Mutating an antibody Fv against a single-stranded DNA-binding protein

The target was single-stranded DNA-binding protein from Bacillales, possibly one domain of it: MDCLKLAIQEVENLNPGEMFLVKDLFKGYEWNRLAIGDRRSLGALFLHEVKYGELSGVIEIGIKSSANQQQYKKR

The starting Fv, numbered sequentially along each chain: VH: QVQLVQSGAEVKKPGASVKVSCKAFGYTDPYYSFHWVRQAPGQGLEWVGWIIFIVGLTKYAQKFQGRVTMTRDTSISTAYMELSRLRSDDTAVYYCARPVPDPDGKLSYVWGQGTMVTVSS VL: DIQMTQSPSSVSASVGDRVTIACRASQDIYGDLNWYQQRPGKAPQLLIYAASNRASGVPSRFSGSGSGTDFTLTINSLQPEDFATYYCQQYYLGTRTFGGGTKLEIK

Structure prediction before any mutation:
């Protein structure tokens, strides 16, 4: 849950037009310290906030990255 | 059926604080936000802020930044809004609301009954 | 915060008339706009979301249109129960701002 809050807050630092993955909202070593189950939970909860929550200025990009991660764009 | 029940009316003096509660009954999705909206007598609607219930993340309208605090207690399905340093133009009905998707996937909102806060000397 | 300008502030119309209410945003909000109906003494109710989608249970005589900065709510064939105040609300990037409202008086 703390990592979801941090991810949502970090979106405010993105410029309009920037594309990103949820992992890009963290330093690499911070992301690598998360357990795989926590990364999956974070991904699902972040997507929920994009689709149904308060991240309305973030859109899903319909094609996943080469590593099969959901891509997003800040509008 | 989701229902939101708010705390009762309050009469406050200028300079005091008020804390309004909003308890959710029925099936609720903890990932949806609670919104607070106020309406002064004879006036339009004014958004105060929201709280994402599960994580406690808040956003406030610029006008209220520094005077409003929104919190929640997940164990009793209750959201709170506290407004400090009250002045007479804070006199309003304060509503809580939250989104509820219906079976068709269409959006709806459930609203509390409103809480009248009167600020007078 | 994004400013929302709503016009007219009031309108008087007869049952069966078509009424158009406008809302303008101070910046591009794409389609992130809701419309609400508030009857006297009641809490507001969601009418239109995402600029053009009717909320659950909303009659087809209500329609929303627009994108970017300019939005319109249209009520076709006014009914006596449509006597209310109507508000637009932007929700772009999580902030919310209501328009000033349009009071619709029937007769």
């Amino acid at each position: 849950m703390d990592c979801l809050k941090l991810a949502i807050q970090e979106v405010e630092n993105l410029n309009p037009g920037e594309m990103f993955l949820v992992k890009d909202l963290f330093k690499g070593y911070e992301w690598n310290r998360l357990a795989i189950g926590d990364r999956r939970s974070l991904g699902a909860l972040f997507l929920h906030e994009v689709k149904y929550g308060e991240l309305s200025g973030v859109i899903e990009i319909g094609i996943k990255s080469s590593a099969n991660q959901q891509q997003y764009k800040k509008r | 059926q989701v229902q939101l029940v708010q705390s009762g009316a309050e009469v406050k003096k200028p300079g005091a604080s008020v804390k309004v509660s909003c308890k959710a009954f029925g099936y609720t999705d903890p990932y949806y936000s609670f919104h607070w909206v106020r309406q002064a007598p004879g006036q339009g609607l004014e958004w105060v802020g929201w709280i994402i219930f599960i994580v406690g993340l808040t956003k406030y309208a610029q006008k209220f930044q520094g005077r409003v605090t929104m919190t929640r207690d997940t164990s009793i399905s209750t959201a709170y809004m506290e407004l400090s340093r009250l002045r007479s133009d804070d006199t309003a009905v304060y509503y809580c609301a939250r989104p509820v998707p219906d079976p068709d996937g269409k959006l709806s909102y459930v609203w509390g009954q409103g809480t009248m806060v009167t600020v007078s000397s | 915060d994004i400013q929302m300008t709503q016009s007219p502030s009031s309108v008087s119309a007869s049952v069966g008339d078509r009424v158009t209410i406008a809302c303008r945003a101070s910046q591009d909000i794409y389609g992130d706009l809701n419309w609400y109906q508030q009857r006297p003494g009641k809490a507001p109710q969601l009418l239109i979301y995402a600029a053009s989608n009717r909320a659950s249970g909303v009659p087809s005589r209500f329609s929303g249109s627009g994108s970017g900065t300019d939005f319109t709510l249209t009520i076709n064939s006014l009914q006596p129960e449509d006597f209310a105040t109507y508000y637009c609300q932007q929700y772009y990037l999580g902030t919310r701002t209501f328009g000033g409202g349009t009071k619709l008086e029937i007769k």

All structures and binding outcomes here came from computation, not measurement.

Step 1. Heavy-chain Trp50 to Arg was paired with light-chain Tyr30 to Glu. The tryptophan had hydrogen-bonded to target Glu54, and the tyrosine had rested against target Arg75. Placed in the starting design, the pair shifted predicted binding very unfavorably. No reliable pose emerged, so apparently matching the target's charges could not replace these aromatic contacts.

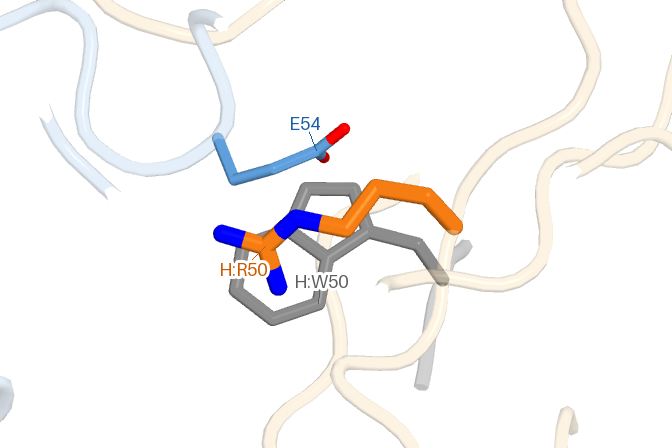
Heavy-chain Trp50 to Arg beside target Glu54, with the old side chain gray, the new one orange and the target blue. These views use one predicted model apiece and draw its polar contacts as dashes; the text counts only contacts that most of the models share.

Step 2. Heavy-chain Pro101 to Tyr changed a CDR-H3 residue with no consistent target contact. With it, the Fv was predicted to bind more tightly, and this became the running best. The tyrosine lay against target Tyr52 and hydrogen-bonded to its backbone, probably spanning a gap that proline could not.

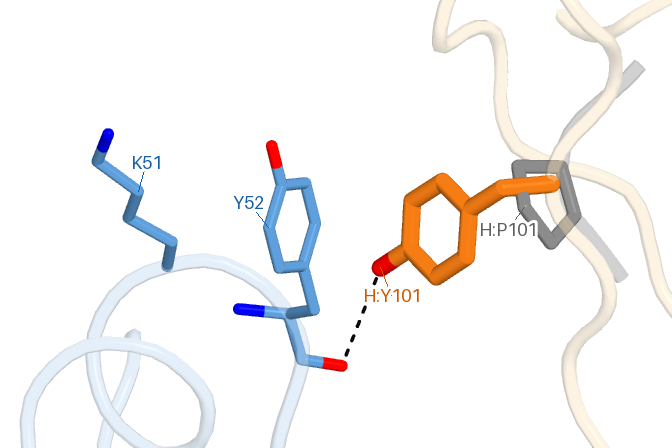
Heavy-chain Pro101 to Tyr near target Lys51 and Tyr52.

Step 3. Heavy-chain Leu57 to Ser came with light-chain Arg96 to Lys. The leucine had covered target Lys5, Ile8 and Gln9, while the arginine had salt-bridged target Glu54. The model expected binding to fall sharply and could not place the Fv confidently. Lost hydrophobic cover, lysine's shorter reach or both may have been responsible.

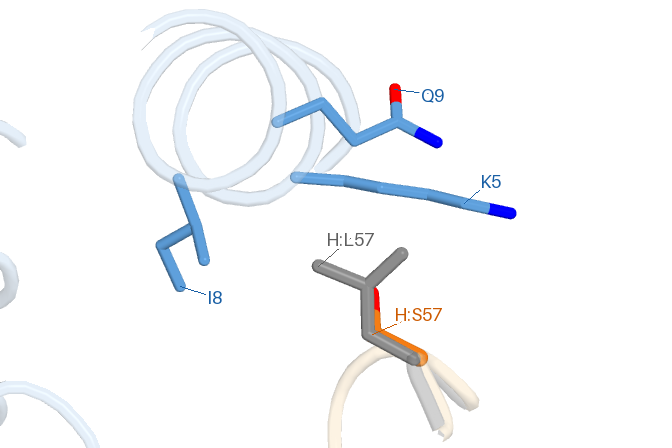
Heavy-chain Leu57 to Ser, overlaid on the earlier pose, with target Lys5, Ile8 and Gln9.

Step 4. Heavy-chain Tyr101 to Arg and light-chain Asp32 to Tyr replaced the ring on target Tyr52 and the salt-bridge partner of target Arg75. Following these mutations, predicted binding was far weaker. There was no dependable pose, plausibly because two anchors were disturbed at once.

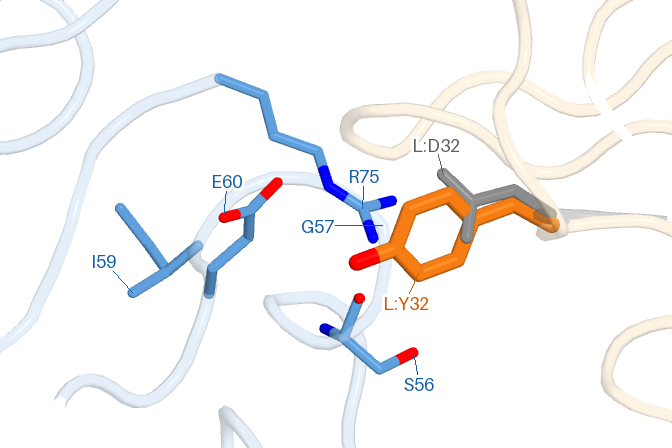
Light-chain Asp32 to Tyr, overlaid on the earlier pose, near target Gly57, Glu60 and Arg75.

Step 5. Heavy-chain Ile54 to Tyr and Val55 to Ile altered CDR-H2, where the old isoleucine had grazed target Met1 and the valine had contacted target Lys5 and Leu4. The model suggested enhanced recognition, and both were carried forward. The tyrosine brushed target Leu45, and the new isoleucine kept valine's contacts. Larger side chains may have fitted the helical surface better, though neither was tested alone.

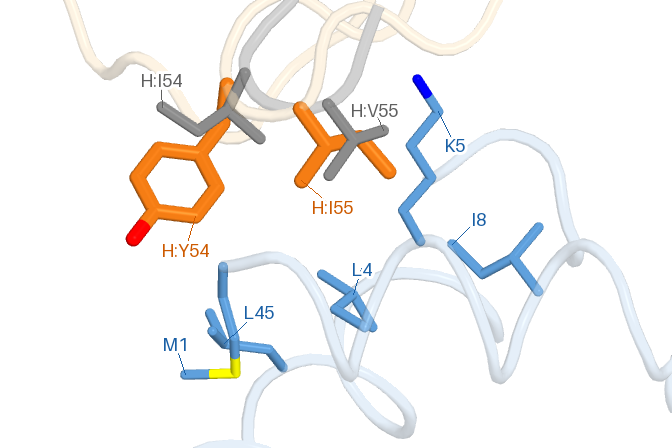
Heavy-chain Ile54 to Tyr and Val55 to Ile with target Met1, Leu4, Lys5 and Leu45.

Step 6. Heavy-chain His35 to Lys replaced a hydrogen-bond partner of target Glu54. The predicted change in binding was a large decrease. Lysine did salt-bridge that glutamate, but light-chain Leu93 lost contact with target Val58. A flexible, charged side chain may have been costly to bury in this crowded site.

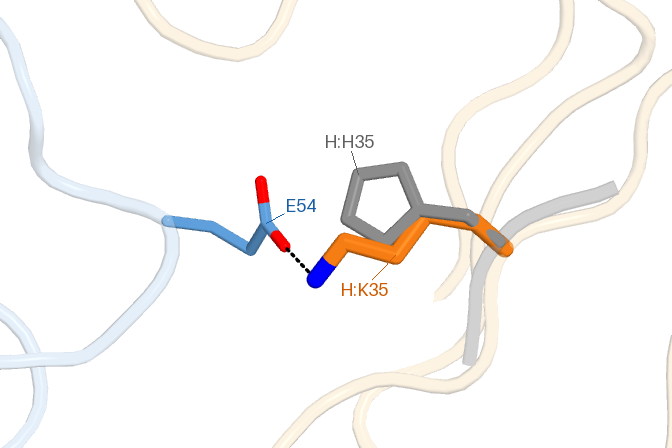
Heavy-chain His35 to Lys beside target Glu54.

Step 7. Heavy-chain Tyr31 to Asp and Tyr32 to Trp changed residues lying against target Leu45 and His48, respectively. In the running best, they moved predicted binding steeply downward. No trustworthy pose remained to explain why, though a carboxylate near leucine or an oversized ring could have fitted poorly.

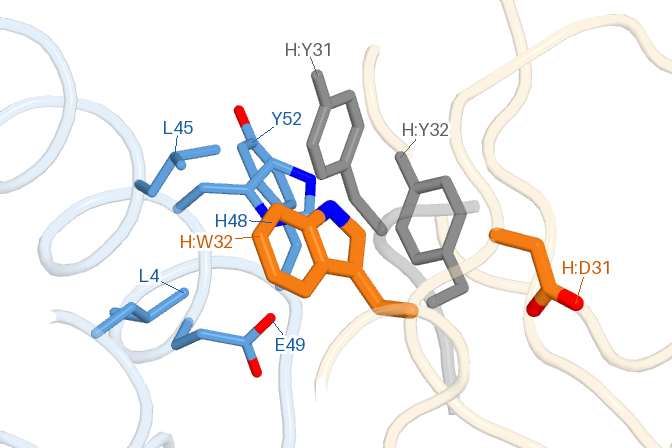
Heavy-chain Tyr31 to Asp and Tyr32 to Trp, overlaid on the earlier pose, near target Leu45, His48 and Glu49.

Step 8. Heavy-chain Tyr31 to Pro and Tyr101 to Arg removed rings touching target Leu45 and Tyr52, respectively. This variant was predicted to bind more loosely. Proline touched target Leu45, His48 and Glu49, while arginine stayed against target Tyr52 without the backbone hydrogen bond. That loss may have outweighed the added contacts.

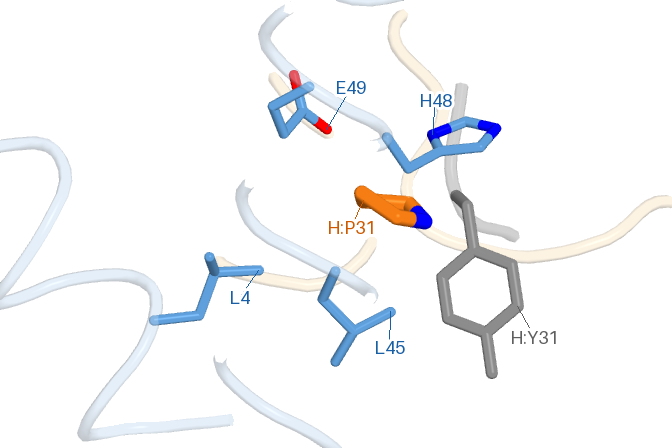
Heavy-chain Tyr31 to Pro with target Leu45, His48 and Glu49.

Step 9. Light-chain Tyr91 to Met replaced a ring resting on target Gly57. The model expected binding to drop greatly. Methionine only skimmed target Ser56 and Gly57; light-chain Asp32 gained contact with that glycine, and light-chain Leu93 left target Val58. A flat ring probably suited this exposed backbone better.

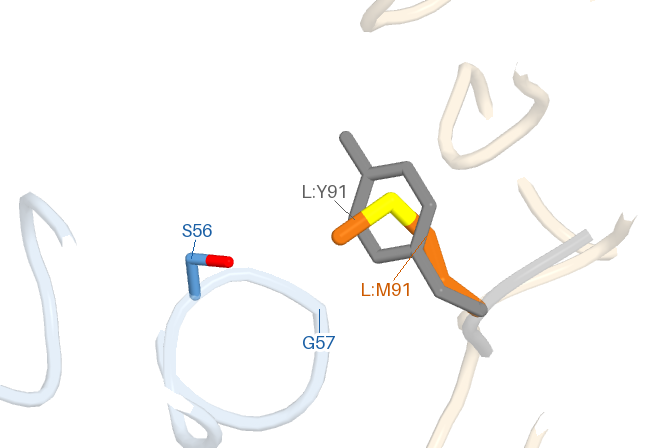
Light-chain Tyr91 to Met near target Ser56 and Gly57.

Step 10. Heavy-chain Tyr31 to Lys accompanied light-chain Leu93 to Thr. The tyrosine had touched target Leu45; the leucine had contacted target Val58 and Arg75 and shared a backbone hydrogen bond with target Gly57. Afterward, predicted binding was about as strong as before, and the running best stood. Lysine met target His48, threonine grazed target Ser56, and light-chain Tyr91 and Gly94 made backbone hydrogen bonds to that serine. Gains and losses may have cancelled.

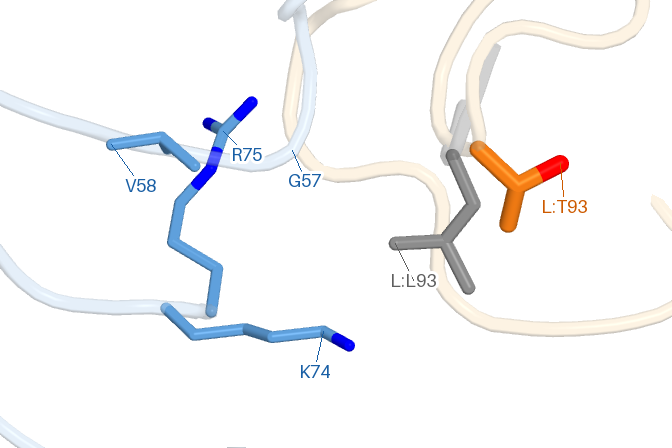
Light-chain Leu93 to Thr with target Gly57, Val58 and Arg75.

Step 11. Heavy-chain Tyr31 to Lys was combined with heavy-chain Phe34 to Ile. The tyrosine had contacted target Leu45, and the phenylalanine had no stable target partner. The model indicated improved recognition, and both joined the running best. Lysine lay along target Leu45 and His48, while isoleucine stayed off the interface. Lysine's long aliphatic stem, altered support for the loop or both could have helped.

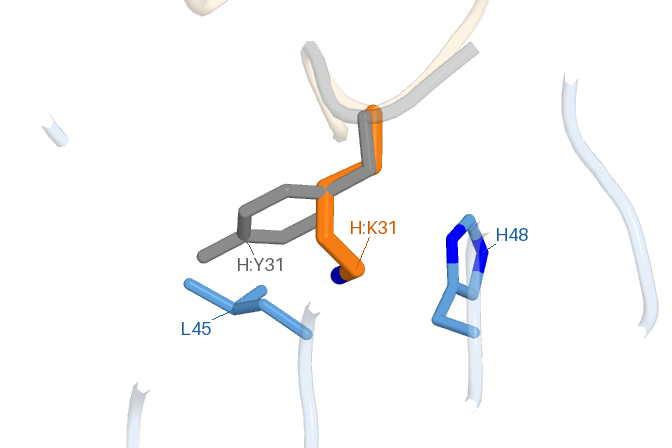
Heavy-chain Tyr31 to Lys beside target Leu45 and His48.

Step 12. Heavy-chain Lys31 to Tyr and Ile55 to Val restored two starting residues. The lysine had touched target Leu45 and His48, and the isoleucine target Leu4 and Lys5. The reversions shifted predicted binding unfavorably. Their contacts with target His48 and Lys5 disappeared, heavy-chain Tyr54 left target Leu45, and light-chain Tyr92 lost its hydrogen bond to target Arg75. Thinner coverage of the helices was a likely cause.

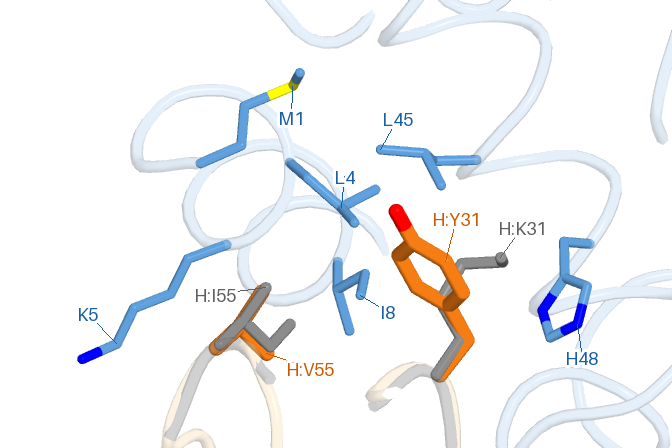
Heavy-chain Lys31 to Tyr and Ile55 to Val with target Leu4, Lys5, Leu45 and His48.

Step 13. Heavy-chain Lys31 to Leu changed the residue on target Leu45 and His48, and light-chain Leu93 to Thr the one on target Val58 and Arg75. With both in place, modelled binding was looser. Leucine kept lysine's contacts, but threonine retained only the backbone bond to target Gly57. Heavy-chain Tyr54 also lost interactions with target Leu4, Leu45 and Glu49, so the cost may have arisen on either chain.

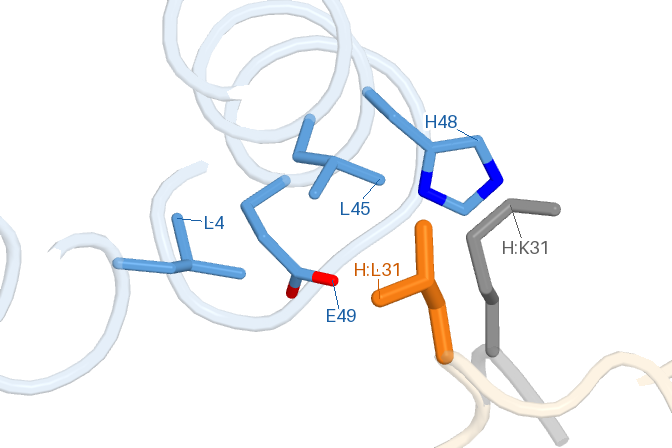
Heavy-chain Lys31 to Leu near target Leu45, His48 and Glu49.

Step 14. Heavy-chain Lys31 to Asn and Tyr101 to Met replaced the lysine on target Leu45 and His48 and the ring on target Tyr52. Binding was expected to fall a long way. Asparagine made only glancing contacts, methionine touched target Tyr52 without hydrogen bonding, and heavy-chain Tyr54 again lost its interactions. Shorter reach and the missing hydroxyl may both have mattered.

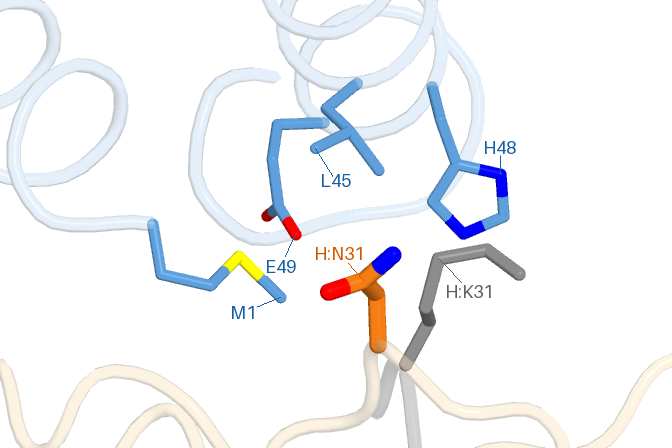
Heavy-chain Lys31 to Asn with target Met1, Leu45, His48 and Glu49.

Step 15. Light-chain Tyr92 to Gly and Gly94 to Met redistributed bulk in CDR-L3. The tyrosine had leaned on target Arg75 and bonded to its backbone; the glycine had brushed target Glu54 and Val58. Predicted binding stayed about as strong, and neither was kept. Methionine settled against target Leu55 and Val58, perhaps offsetting the missing ring and the contacts that light-chain Leu93 also lost.

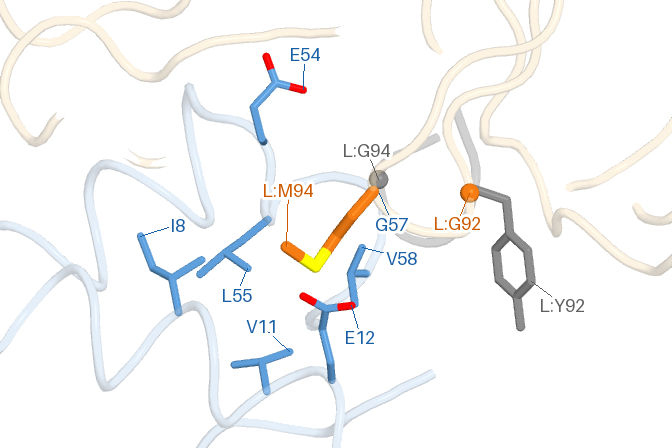
Light-chain Tyr92 to Gly and Gly94 to Met near target Glu54, Leu55, Gly57 and Val58.

Step 16. Light-chain Asp32 to Tyr and Tyr92 to Leu replaced a salt bridge and a hydrogen bond to target Arg75. The model suggested severely hindered recognition and found no convincing pose. Since step 15 tolerated losing the tyrosine and step 4 also removed the aspartate, the salt bridge was the likelier cause, though it was never tested alone.

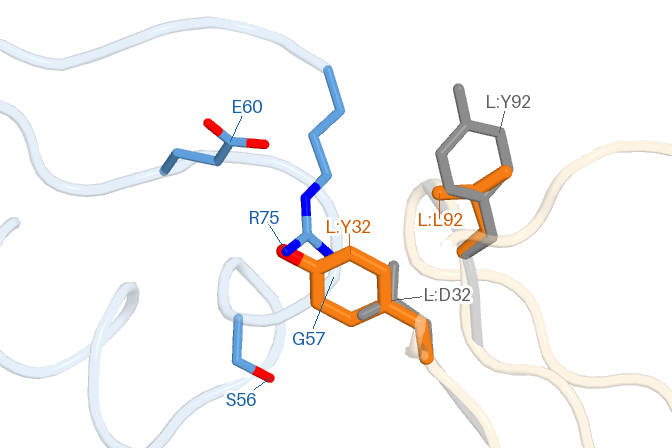
Light-chain Asp32 to Tyr and Tyr92 to Leu, overlaid on the earlier pose, with target Ser56, Gly57, Glu60 and Arg75.

Step 17. Light-chain Gly31 to Glu added a charge at a position with no persistent target contact. The predicted change in binding was essentially none, and it was not kept. Glutamate salt-bridged target Arg75, but heavy-chain Tyr101 lost its hydrogen bond to target Tyr52. A second acid may have offered little to an already paired arginine.

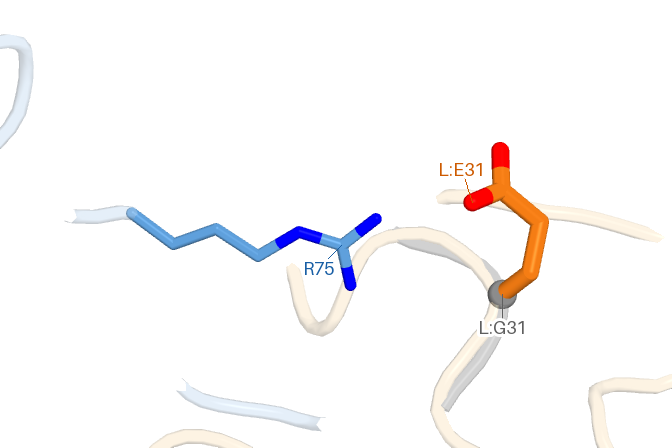
Light-chain Gly31 to Glu beside target Arg75.

The overall best came from step 11 and carried heavy-chain Tyr31 to Lys, Phe34 to Ile, Ile54 to Tyr, Val55 to Ile and Pro101 to Tyr. It had a confidently modelled interface and was predicted to bind far better than the start.

Its sequence: VH: QVQLVQSGAEVKKPGASVKVSCKAFGYTDPKYSIHWVRQAPGQGLEWVGWIIFYIGLTKYAQKFQGRVTMTRDTSISTAYMELSRLRSDDTAVYYCARPVYDPDGKLSYVWGQGTMVTVSS VL: DIQMTQSPSSVSASVGDRVTIACRASQDIYGDLNWYQQRPGKAPQLLIYAASNRASGVPSRFSGSGSGTDFTLTINSLQPEDFATYYCQQYYLGTRTFGGGTKLEIK

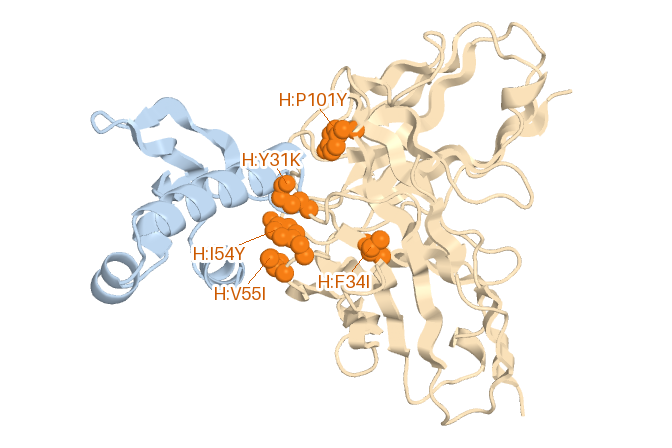
The final complex, with the target pale blue, the Fv pale orange and side chains that differ from the start as orange spheres.

The predictions favored surrounding target Glu54 with hydrogen bonds from heavy-chain Ser33, His35 and Trp50, packing from heavy-chain Ile52 and a salt bridge from light-chain Arg96. Along the first target helix, they favored aliphatic heavy-chain Ile55 and Leu57, with heavy-chain Lys59 pairing with target Glu12. Heavy-chain Lys31 supplied a long side chain across target Leu45 and His48. Heavy-chain Tyr54 and Tyr101 combined packing with hydrogen bonds to target Glu49 and Tyr52, respectively, and the latter was the only gain traced to a single mutation.

On the light chain, the predictions favored a ring at position 91 against target Gly57, an acid at 32 facing target Arg75, and hydrophobic contact with target Val58. They generally disfavored variants that shortened packing residues or exchanged established hydrogen-bond partners for charged side chains, and a new salt bridge alone did not improve predicted binding.